Q: The target is the OriC-binding nucleoid-associated protein from Erwiniaceae, or possibly one domain of it: MTVHDYLLKFRKVSSLDSLERLFDHLNYSLTDEQDIINMYRAADHRRAELVSGGRLFDLGQVPKSVWHYVV

The starting binder is an antibody Fv: VH: EVQLVESGGGLVQPGGSLRLSCSASGFSFSYSQMHWVRQVPGKGLVWISFTMHNGSYTAYADSVRGRFIISRDNAKNTLYLEMNNLRGEDTAVYYCARDFRGRFDWGQGTLVTVSS VL: DIQLTQSPDSLAVSLGERATINCKSSQSLDDIYLGRSKLNWYQQRPGQPPRLLIHWALIRASGVPDRFSGSGFGTDFTLTITSLQAEDVAIYYCQQSTFSRSTFGQGTKLEIK

A model of the two together, with the target as the first chain:
């Protein structure tokens, strides 16, 4: 699956708590290196959206200042 | 608070073996990727090994591949490094590191000395 | 393999002054999907394990004084320490990590002049 495919999965949840539960499930179940890398990227992107009040960003378009708020 | 405590270091002769342990607490060990990094006294940090959270994938620096085996026991929250056929160049402080989104949290290190 | 080269290898700076440490990567560390760089900085005081200072090139780790800052993108990164204090005497390392591997710079020793 692509980064965008995983992002669409993460956009189905609207809280950091729900996101982290879905992330943990995928992180435990995935075994393909490229899928894991893509999933990790999507999860971080969604974390940035959620700390920005749920504002959606296109991939690569998260402002650098937003990353100060992502744990 | 992330805590990592390495143990099992000591003096060993060339060609000998040791097993290092790293006891982990303060985070979800079974969901965490883990590394070993070593540092020859007075020298820089050198990455040596990686394991996935479930142990399904491991990686090694060329200098240790075939001699060192990384493993983990998620039920005991413990990371291991089995070191075989030790050489003088393996003398170093060995650090256990938790990988959190590319960021390392470090233990205190355990010294391995390989000397005749 | 990604190589990281720090400069200088060592420097001496007066208390209260600014120290600048550079890290150059053999390959871009930018992640185009996230718009950030995968470069970290660590401090290692004598006799201690490394401590994370900066992650994603720009972001101070929790508990790190604001006199520490990171900058850069692509292949060129900088750690800046303003208002240098005695406790800042240490060796500083830059780090990159891919999924399953990591590389460290050779280290920069910082001393008080």
């Amino acid at each position: 699956m692509t980064v965008h495919d995983y992002l669409l999965k993460f956009r189905k949840v609207s809280s950091l708590d729900s996101l982290e539960r879905l992330f943990d499930h995928l992180n435990y179940s995935l075994t393909d290196e490229q899928d894991i890398i893509n999933m990790y990227r999507a999860a971080d992107h969604r974390r940035a959206e959620l700390v920005s009040g749920g504002r959606l960003f296109d991939l690569g378009q998260v402002p650098k200042s937003v990353w100060h708020y992502v744990v | 608070e992330v805590q990592l405590v390495e143990s099992g270091g000591g003096l060993v002769q060339p060609g000998g073996s040791l097993r290092l342990s790293c006891s982990a607490s303060g985070f979800s060990f079974s969901y965490s990727q883990m590394h070993w990094v070593r540092q020859v006294p007075g020298k820089g940090l050198v990455w040596i090994s990686f394991t996935m959270h479930n142990g399904s994938y491991t990686a090694y620096a060329d200098s240790v591949r075939g001699r060192f085996i990384i493993s983990r026991d998620n039920a005991k929250n413990t990371l291991y490094l089995e070191m075989n056929n030790l050489r003088g160049e393996d003398t170093a402080v060995y650090y256990c590191a938790r990988d959190f989104r590319g960021r390392f949290d470090w233990g205190q290190g355990t010294l391995v000395t390989v000397s005749s | 393999d990604i190589q990281l080269t720090q400069s200088p290898d060592s420097l001496a700076v007066s208390l209260g002054e600014r120290a600048t440490i550079n890290c150059k990567s053999s390959q871009s560390l930018d992640d185009i999907y996230l718009g950030r760089s995968k470069l970290n900085w660590y401090q290692q005081r004598p006799g201690q394990p490394p401590r994370l200072l900066i992650h994603w090139a720009l972001i101070r780790a929790s508990g790190v004084p604001d006199r520490f800052s990171g900058s850069g993108f692509g292949t060129d990164f900088t750690l800046t320490i303003t208002s240098l204090q005695a406790e800042d005497v240490a060796i500083y390392y830059c780090q990159q990590s891919t999924f399953s591997r990591s590389t460290f710079g050779q280290g920069t020793k910082l001393e008080i002049k």

Where does it sit?

A: On a mostly helical surface that mixes charged side chains with hydrophobic patches. All structures and outcomes here are predicted, and none is measured. Binder residues carry HC or LC for heavy or light chain, and unprefixed residues are the target's. Numbering runs sequentially along each chain.

Q: How does a design with LC Asp31 to Glu, LC Tyr33 to Trp and LC Arg36 to Lys fare?

A: It ranks far lower than the start. In the original CDR-L1, LC Asp31 forms a salt bridge with Arg41, LC Tyr33 rests against Val3 and Arg41, and LC Arg36 pairs with Asp44 while touching Trp67. The mutations look conservative, but the variant cannot be placed reliably, and none can be singled out.

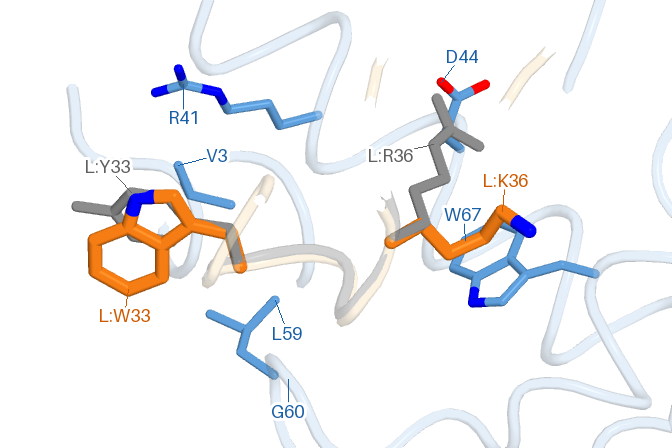
LC Tyr33 to Trp and LC Arg36 to Lys near Val3, Arg41, Asp44 and Trp67, with old side chains gray, new ones orange and target residues blue. Here and below, any dashes link polar atoms that lie close in one sampled model; the text counts only contacts that most of the models share.

Q: What about LC Trp56 to Ile, in CDR-L2?

A: Predicted binding is weaker. Tryptophan spans Trp67 and Val70, whereas isoleucine reaches only Trp67, and the backbone hydrogen bond from LC Leu34 to Trp67 disappears. The broad ring probably covers this patch better.

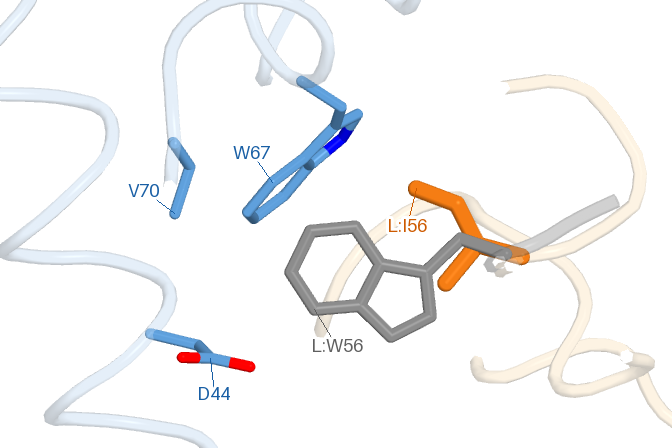
LC Trp56 to Ile beside Asp44, Trp67 and Val70.

Q: And HC Gln33 to Met in CDR-H1, with LC Tyr33 to Gln and LC Arg36 to Lys?

A: Computed binding goes down sharply, and the antibody docks differently. HC Met33 lies against Phe23, where the glutamine had hydrogen-bonded to Tyr40. LC Gln33 bonds to His25, away from the tyrosine's partners, and LC Lys36 finds no stable partner. With the whole pose changed, the cause is unclear.

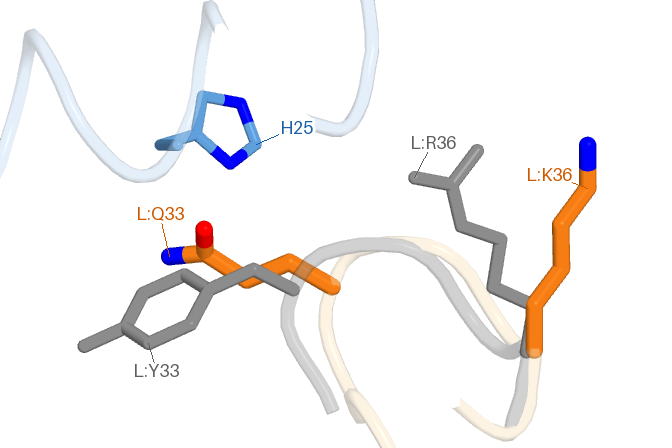
LC Tyr33 to Gln and LC Arg36 to Lys with His25, the old binder overlaid on the new pose.

Q: What does LC Asp31 to Asn do alone?

A: It makes a much poorer predicted binder, with no dependable pose. Asparagine is about the size of aspartate but lacks the charge that pairs with Arg41, which suggests that this salt bridge is an anchor.

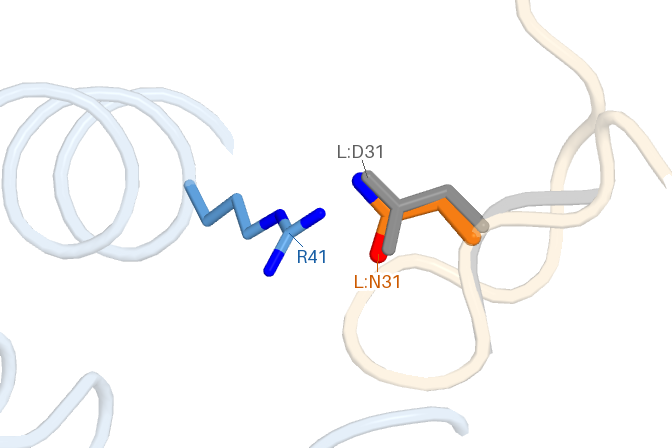
LC Asp31 to Asn next to Arg41.

Q: And LC Tyr33 to Asn?

A: That is expected to hurt. The backbone hydrogen bond with Gly60 survives, but the packing against Val3 and Arg41 goes. A small polar side chain apparently cannot replace the ring's surface.

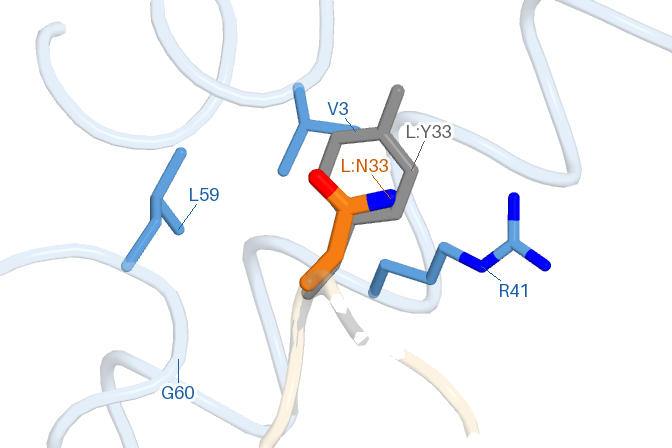
LC Tyr33 to Asn with Val3, Arg41, Leu59 and Gly60.

Q: Suppose HC Arg101 to Asp in CDR-H3 comes with LC Tyr33 to Ile and, in CDR-L3, LC Phe99 to Trp?

A: The design ranks far lower. HC Arg101 forms a salt bridge with Glu20, bonds to the Val71 backbone and lies along Arg47 despite their shared charge. Aspartate gives all this up and puts a negative charge near Asp44.

LC Ile33 keeps the tyrosine's contacts, while LC Trp99 keeps Glu33, Ile36 and Ile37 but loses Tyr40. Elsewhere, HC His53 gains a bond to the Leu30 backbone, but LC Trp56 leaves Trp67 and Val70, and LC Arg36 stops packing against Asp44. The charge reversal is a plausible cause, though it is not isolated.

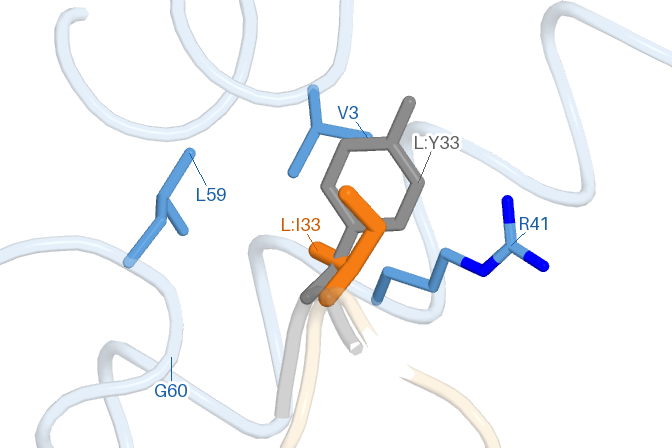
LC Tyr33 to Ile among Val3, Arg41, Leu59 and Gly60.

Q: What happens with just HC Arg101 to Asn?

A: Predicted binding is much weaker. The antibody adopts another pose, with the asparagine touching Tyr28 and bonding to the Leu30 backbone. It probably lacks the reach and charge to link Glu20 and Val71.

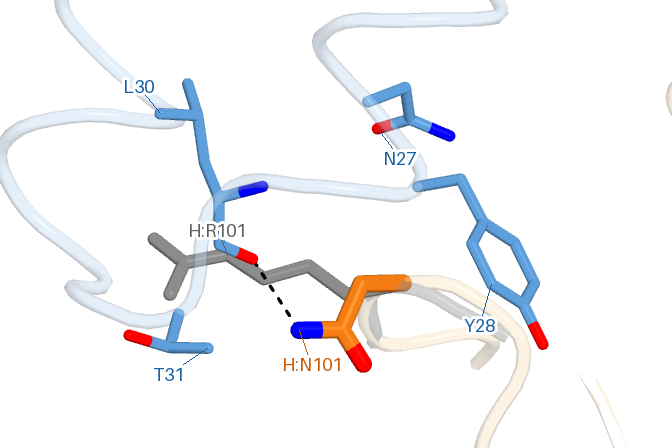
HC Arg101 to Asn near Asn27, Tyr28 and Leu30, the old binder overlaid on the new pose.

Q: How about HC Gln33 to Asn?

A: Computed binding goes up, and this design replaces the start as the current lead. The shorter amide still hydrogen-bonds to Tyr40, while HC Tyr31 loses its backbone bond to Asn27. These contacts do not explain the gain.

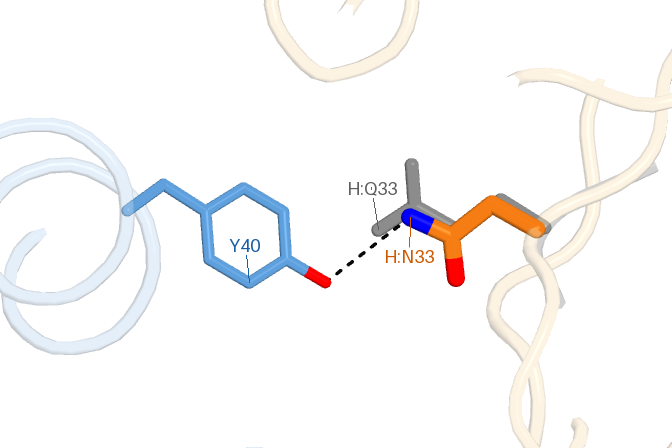
HC Gln33 to Asn beside Tyr40.

Q: On that background, what does LC Phe99 to Trp do?

A: It ranks lower than the current lead. Tryptophan retains the packing against Glu33, Ile36, Ile37 and Tyr40 and even adds a hydrogen bond to Glu33. Its bulk may fit less comfortably, but the contacts show no clear penalty.

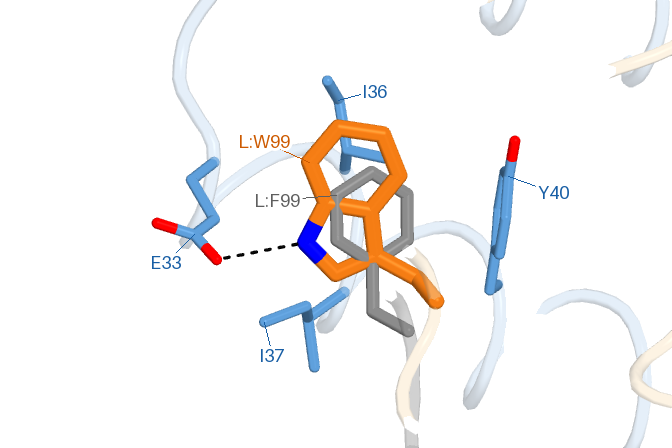
LC Phe99 to Trp against Glu33, Ile36, Ile37 and Tyr40.

Q: What of HC Phe100 to Leu in CDR-H3, plus LC Asp31 to Gly and LC Tyr33 to Phe?

A: Together they are expected to hurt badly. No trustworthy pose emerges, so it is unknown whether leucine can replace HC Phe100 against Val71. Glycine cannot form the Arg41 salt bridge, a likely liability given the earlier asparagine result there.

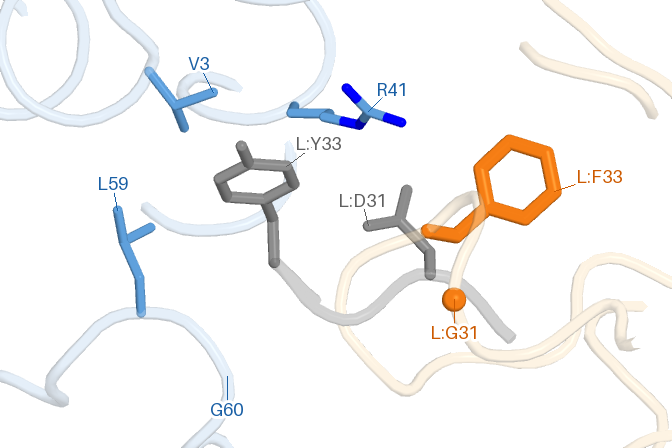
LC Tyr33 to Phe and LC Asp31 to Gly near Val3, Arg41 and Gly60, the variant overlaid on the earlier design's pose.

Q: And HC Tyr31 to Lys in CDR-H1, LC Leu58 to Asp in CDR-L2, and LC Phe99 to Leu?

A: This is a better predicted binder, and all three mutations pass into the current lead. HC Lys31 touches Asp24 as the tyrosine does, and adds a salt bridge to it. LC Leu58 only grazes Lys64 and His68, whereas aspartate pairs with Lys64. LC Leu99 keeps the phenylalanine's partners.

Around them, LC Trp56 gains contact with Asp44 and LC Ser100 hydrogen-bonds to Glu33. Backbone bonds from LC Leu34 to Trp67 and LC Gly35 to Lys64 are lost, as is the packing of LC Arg36 against Asp44. The new charge pairs plausibly help, but the credit belongs to the set.

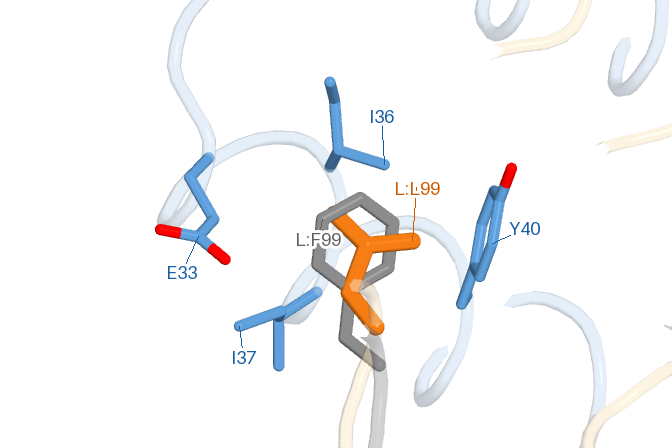
LC Phe99 to Leu with Glu33, Ile36, Ile37 and Tyr40.

Q: How do HC Arg101 to Gln, LC Tyr33 to Asp and LC Asp58 to Ser fare?

A: Computed binding drops steeply, and the placement becomes uncertain. The mutations remove the charges that pair with Glu20 and Lys64, along with the ring over Val3 and Arg41. Any of these losses could contribute.

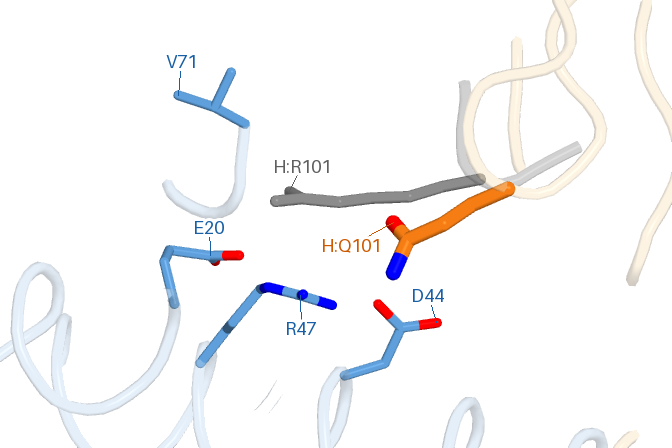
HC Arg101 to Gln near Glu20, Arg47 and Val71, the variant overlaid on the earlier design's pose.

Q: What about HC Arg101 to His?

A: It ranks far below the current lead. Histidine merely brushes Asp44 and Arg47, losing the links to Glu20 and Val71, and a new bond from HC Asn54 to the Tyr28 backbone does not compensate. Shorter and mostly neutral, histidine seems to share asparagine's shortcomings here.

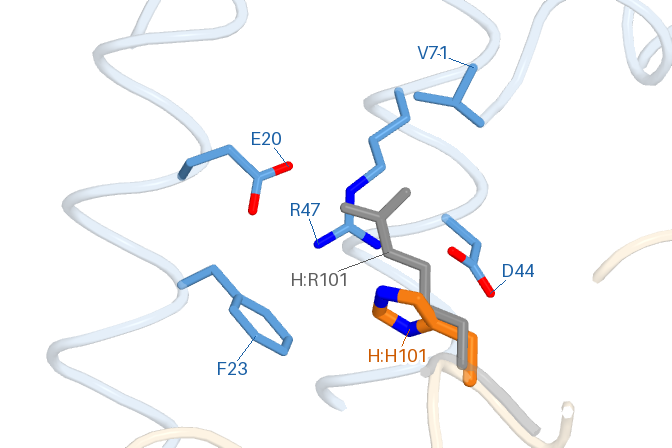
HC Arg101 to His with Glu20, Asp44, Arg47 and Val71.

Q: And HC Asn33 to Tyr, LC Asp31 to Tyr and LC Leu34 to Tyr?

A: Predicted binding is far weaker, with no convincing docked arrangement. In the current lead, HC Asn33 bonds to Tyr40, LC Asp31 pairs with Arg41, and LC Leu34 of CDR-L1 nestles among Arg41, Asp44, His45 and Trp67. The rings may crowd these sites, besides removing a charge.

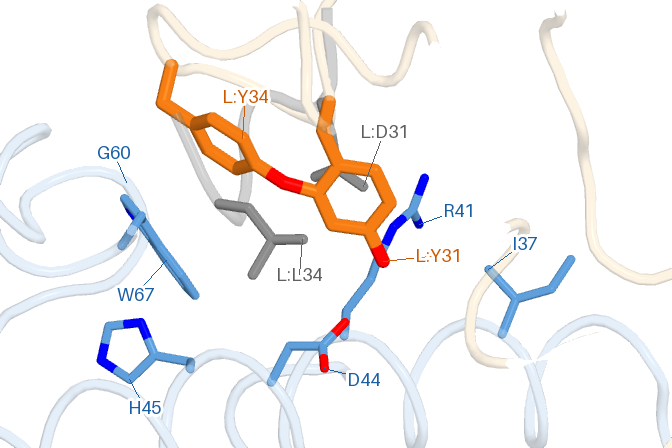
LC Leu34 to Tyr and LC Asp31 to Tyr near Arg41, Asp44, His45 and Trp67, the variant overlaid on the earlier design's pose.

Q: What does LC Arg36 to Val do?

A: It is expected to help, and it joins the current lead. By this stage the arginine has no salt bridge with Asp44 and sits near the positive Lys64. Valine keeps the Trp67 contact, probably while relieving that repulsion, and LC Leu34 regains its backbone bond to Trp67.

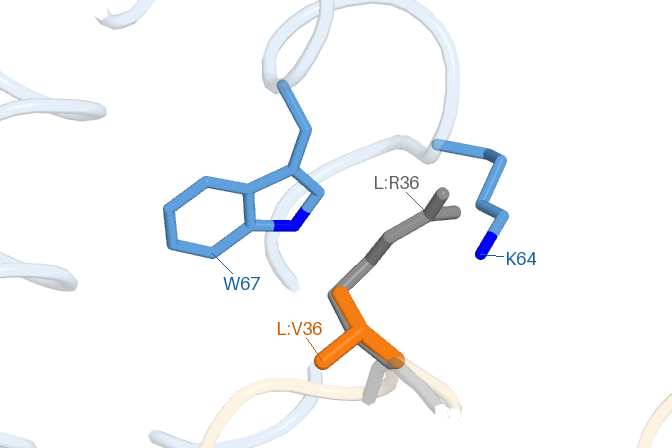
LC Arg36 to Val beside Lys64 and Trp67.

Q: How about HC Asn33 to Leu, HC Arg101 to Gly and LC Tyr33 to Phe?

A: That design is a much poorer predicted binder. HC Leu33 touches Tyr40 without the hydrogen bond, and HC Gly101 makes no lasting contact. LC Phe33 preserves the tyrosine's interactions, so the HC mutations are the likelier cause.

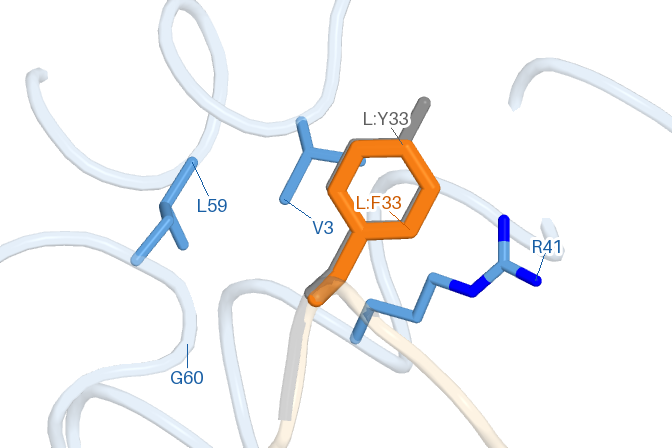
LC Tyr33 to Phe with Val3, Arg41, Leu59 and Gly60.

Q: Which design comes out best overall?

A: The one carrying HC Tyr31 to Lys, HC Gln33 to Asn, LC Arg36 to Val, LC Leu58 to Asp and LC Phe99 to Leu. Its predicted binding is far stronger than the start's, and its interface is modelled with confidence.

Its sequence is: VH: EVQLVESGGGLVQPGGSLRLSCSASGFSFSKSNMHWVRQVPGKGLVWISFTMHNGSYTAYADSVRGRFIISRDNAKNTLYLEMNNLRGEDTAVYYCARDFRGRFDWGQGTLVTVSS VL: DIQLTQSPDSLAVSLGERATINCKSSQSLDDIYLGVSKLNWYQQRPGQPPRLLIHWADIRASGVPDRFSGSGFGTDFTLTITSLQAEDVAIYYCQQSTLSRSTFGQGTKLEIK

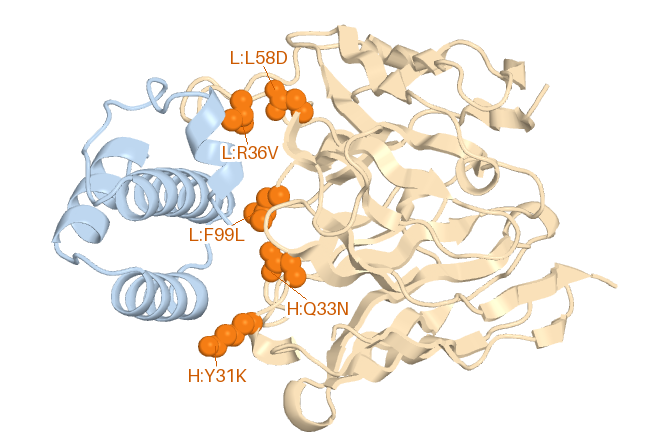
The whole final complex, with the target pale blue, the binder pale orange and side chains that differ from the start as orange spheres.

Q: So what does this target want from a binder?

A: Above all, the predictions favor well-placed charges: a long, positive arginine at HC 101 for Glu20 and the Val71 backbone, and aspartate at LC 31 for Arg41. Lysine at HC 31 facing Asp24 and aspartate at LC 58 facing Lys64 fit that pattern, though they are supported only as part of a combination.

They also favor a short amide at HC 33 for Tyr40, a large nonpolar surface at LC 33 over Val3 and Arg41, and hydrophobic cover around Trp67 from LC Trp56, LC Leu34 and a small, uncharged LC Val36. At LC 99, leucine or phenylalanine suits the patch formed by Ile36, Ile37 and Tyr40.

The changes to avoid, by these predictions, are neutralizing HC Arg101 or LC Asp31, shrinking LC Trp56, making LC 33 small and polar, enlarging LC 99 to tryptophan, and leaving an unpaired positive charge beside Lys64.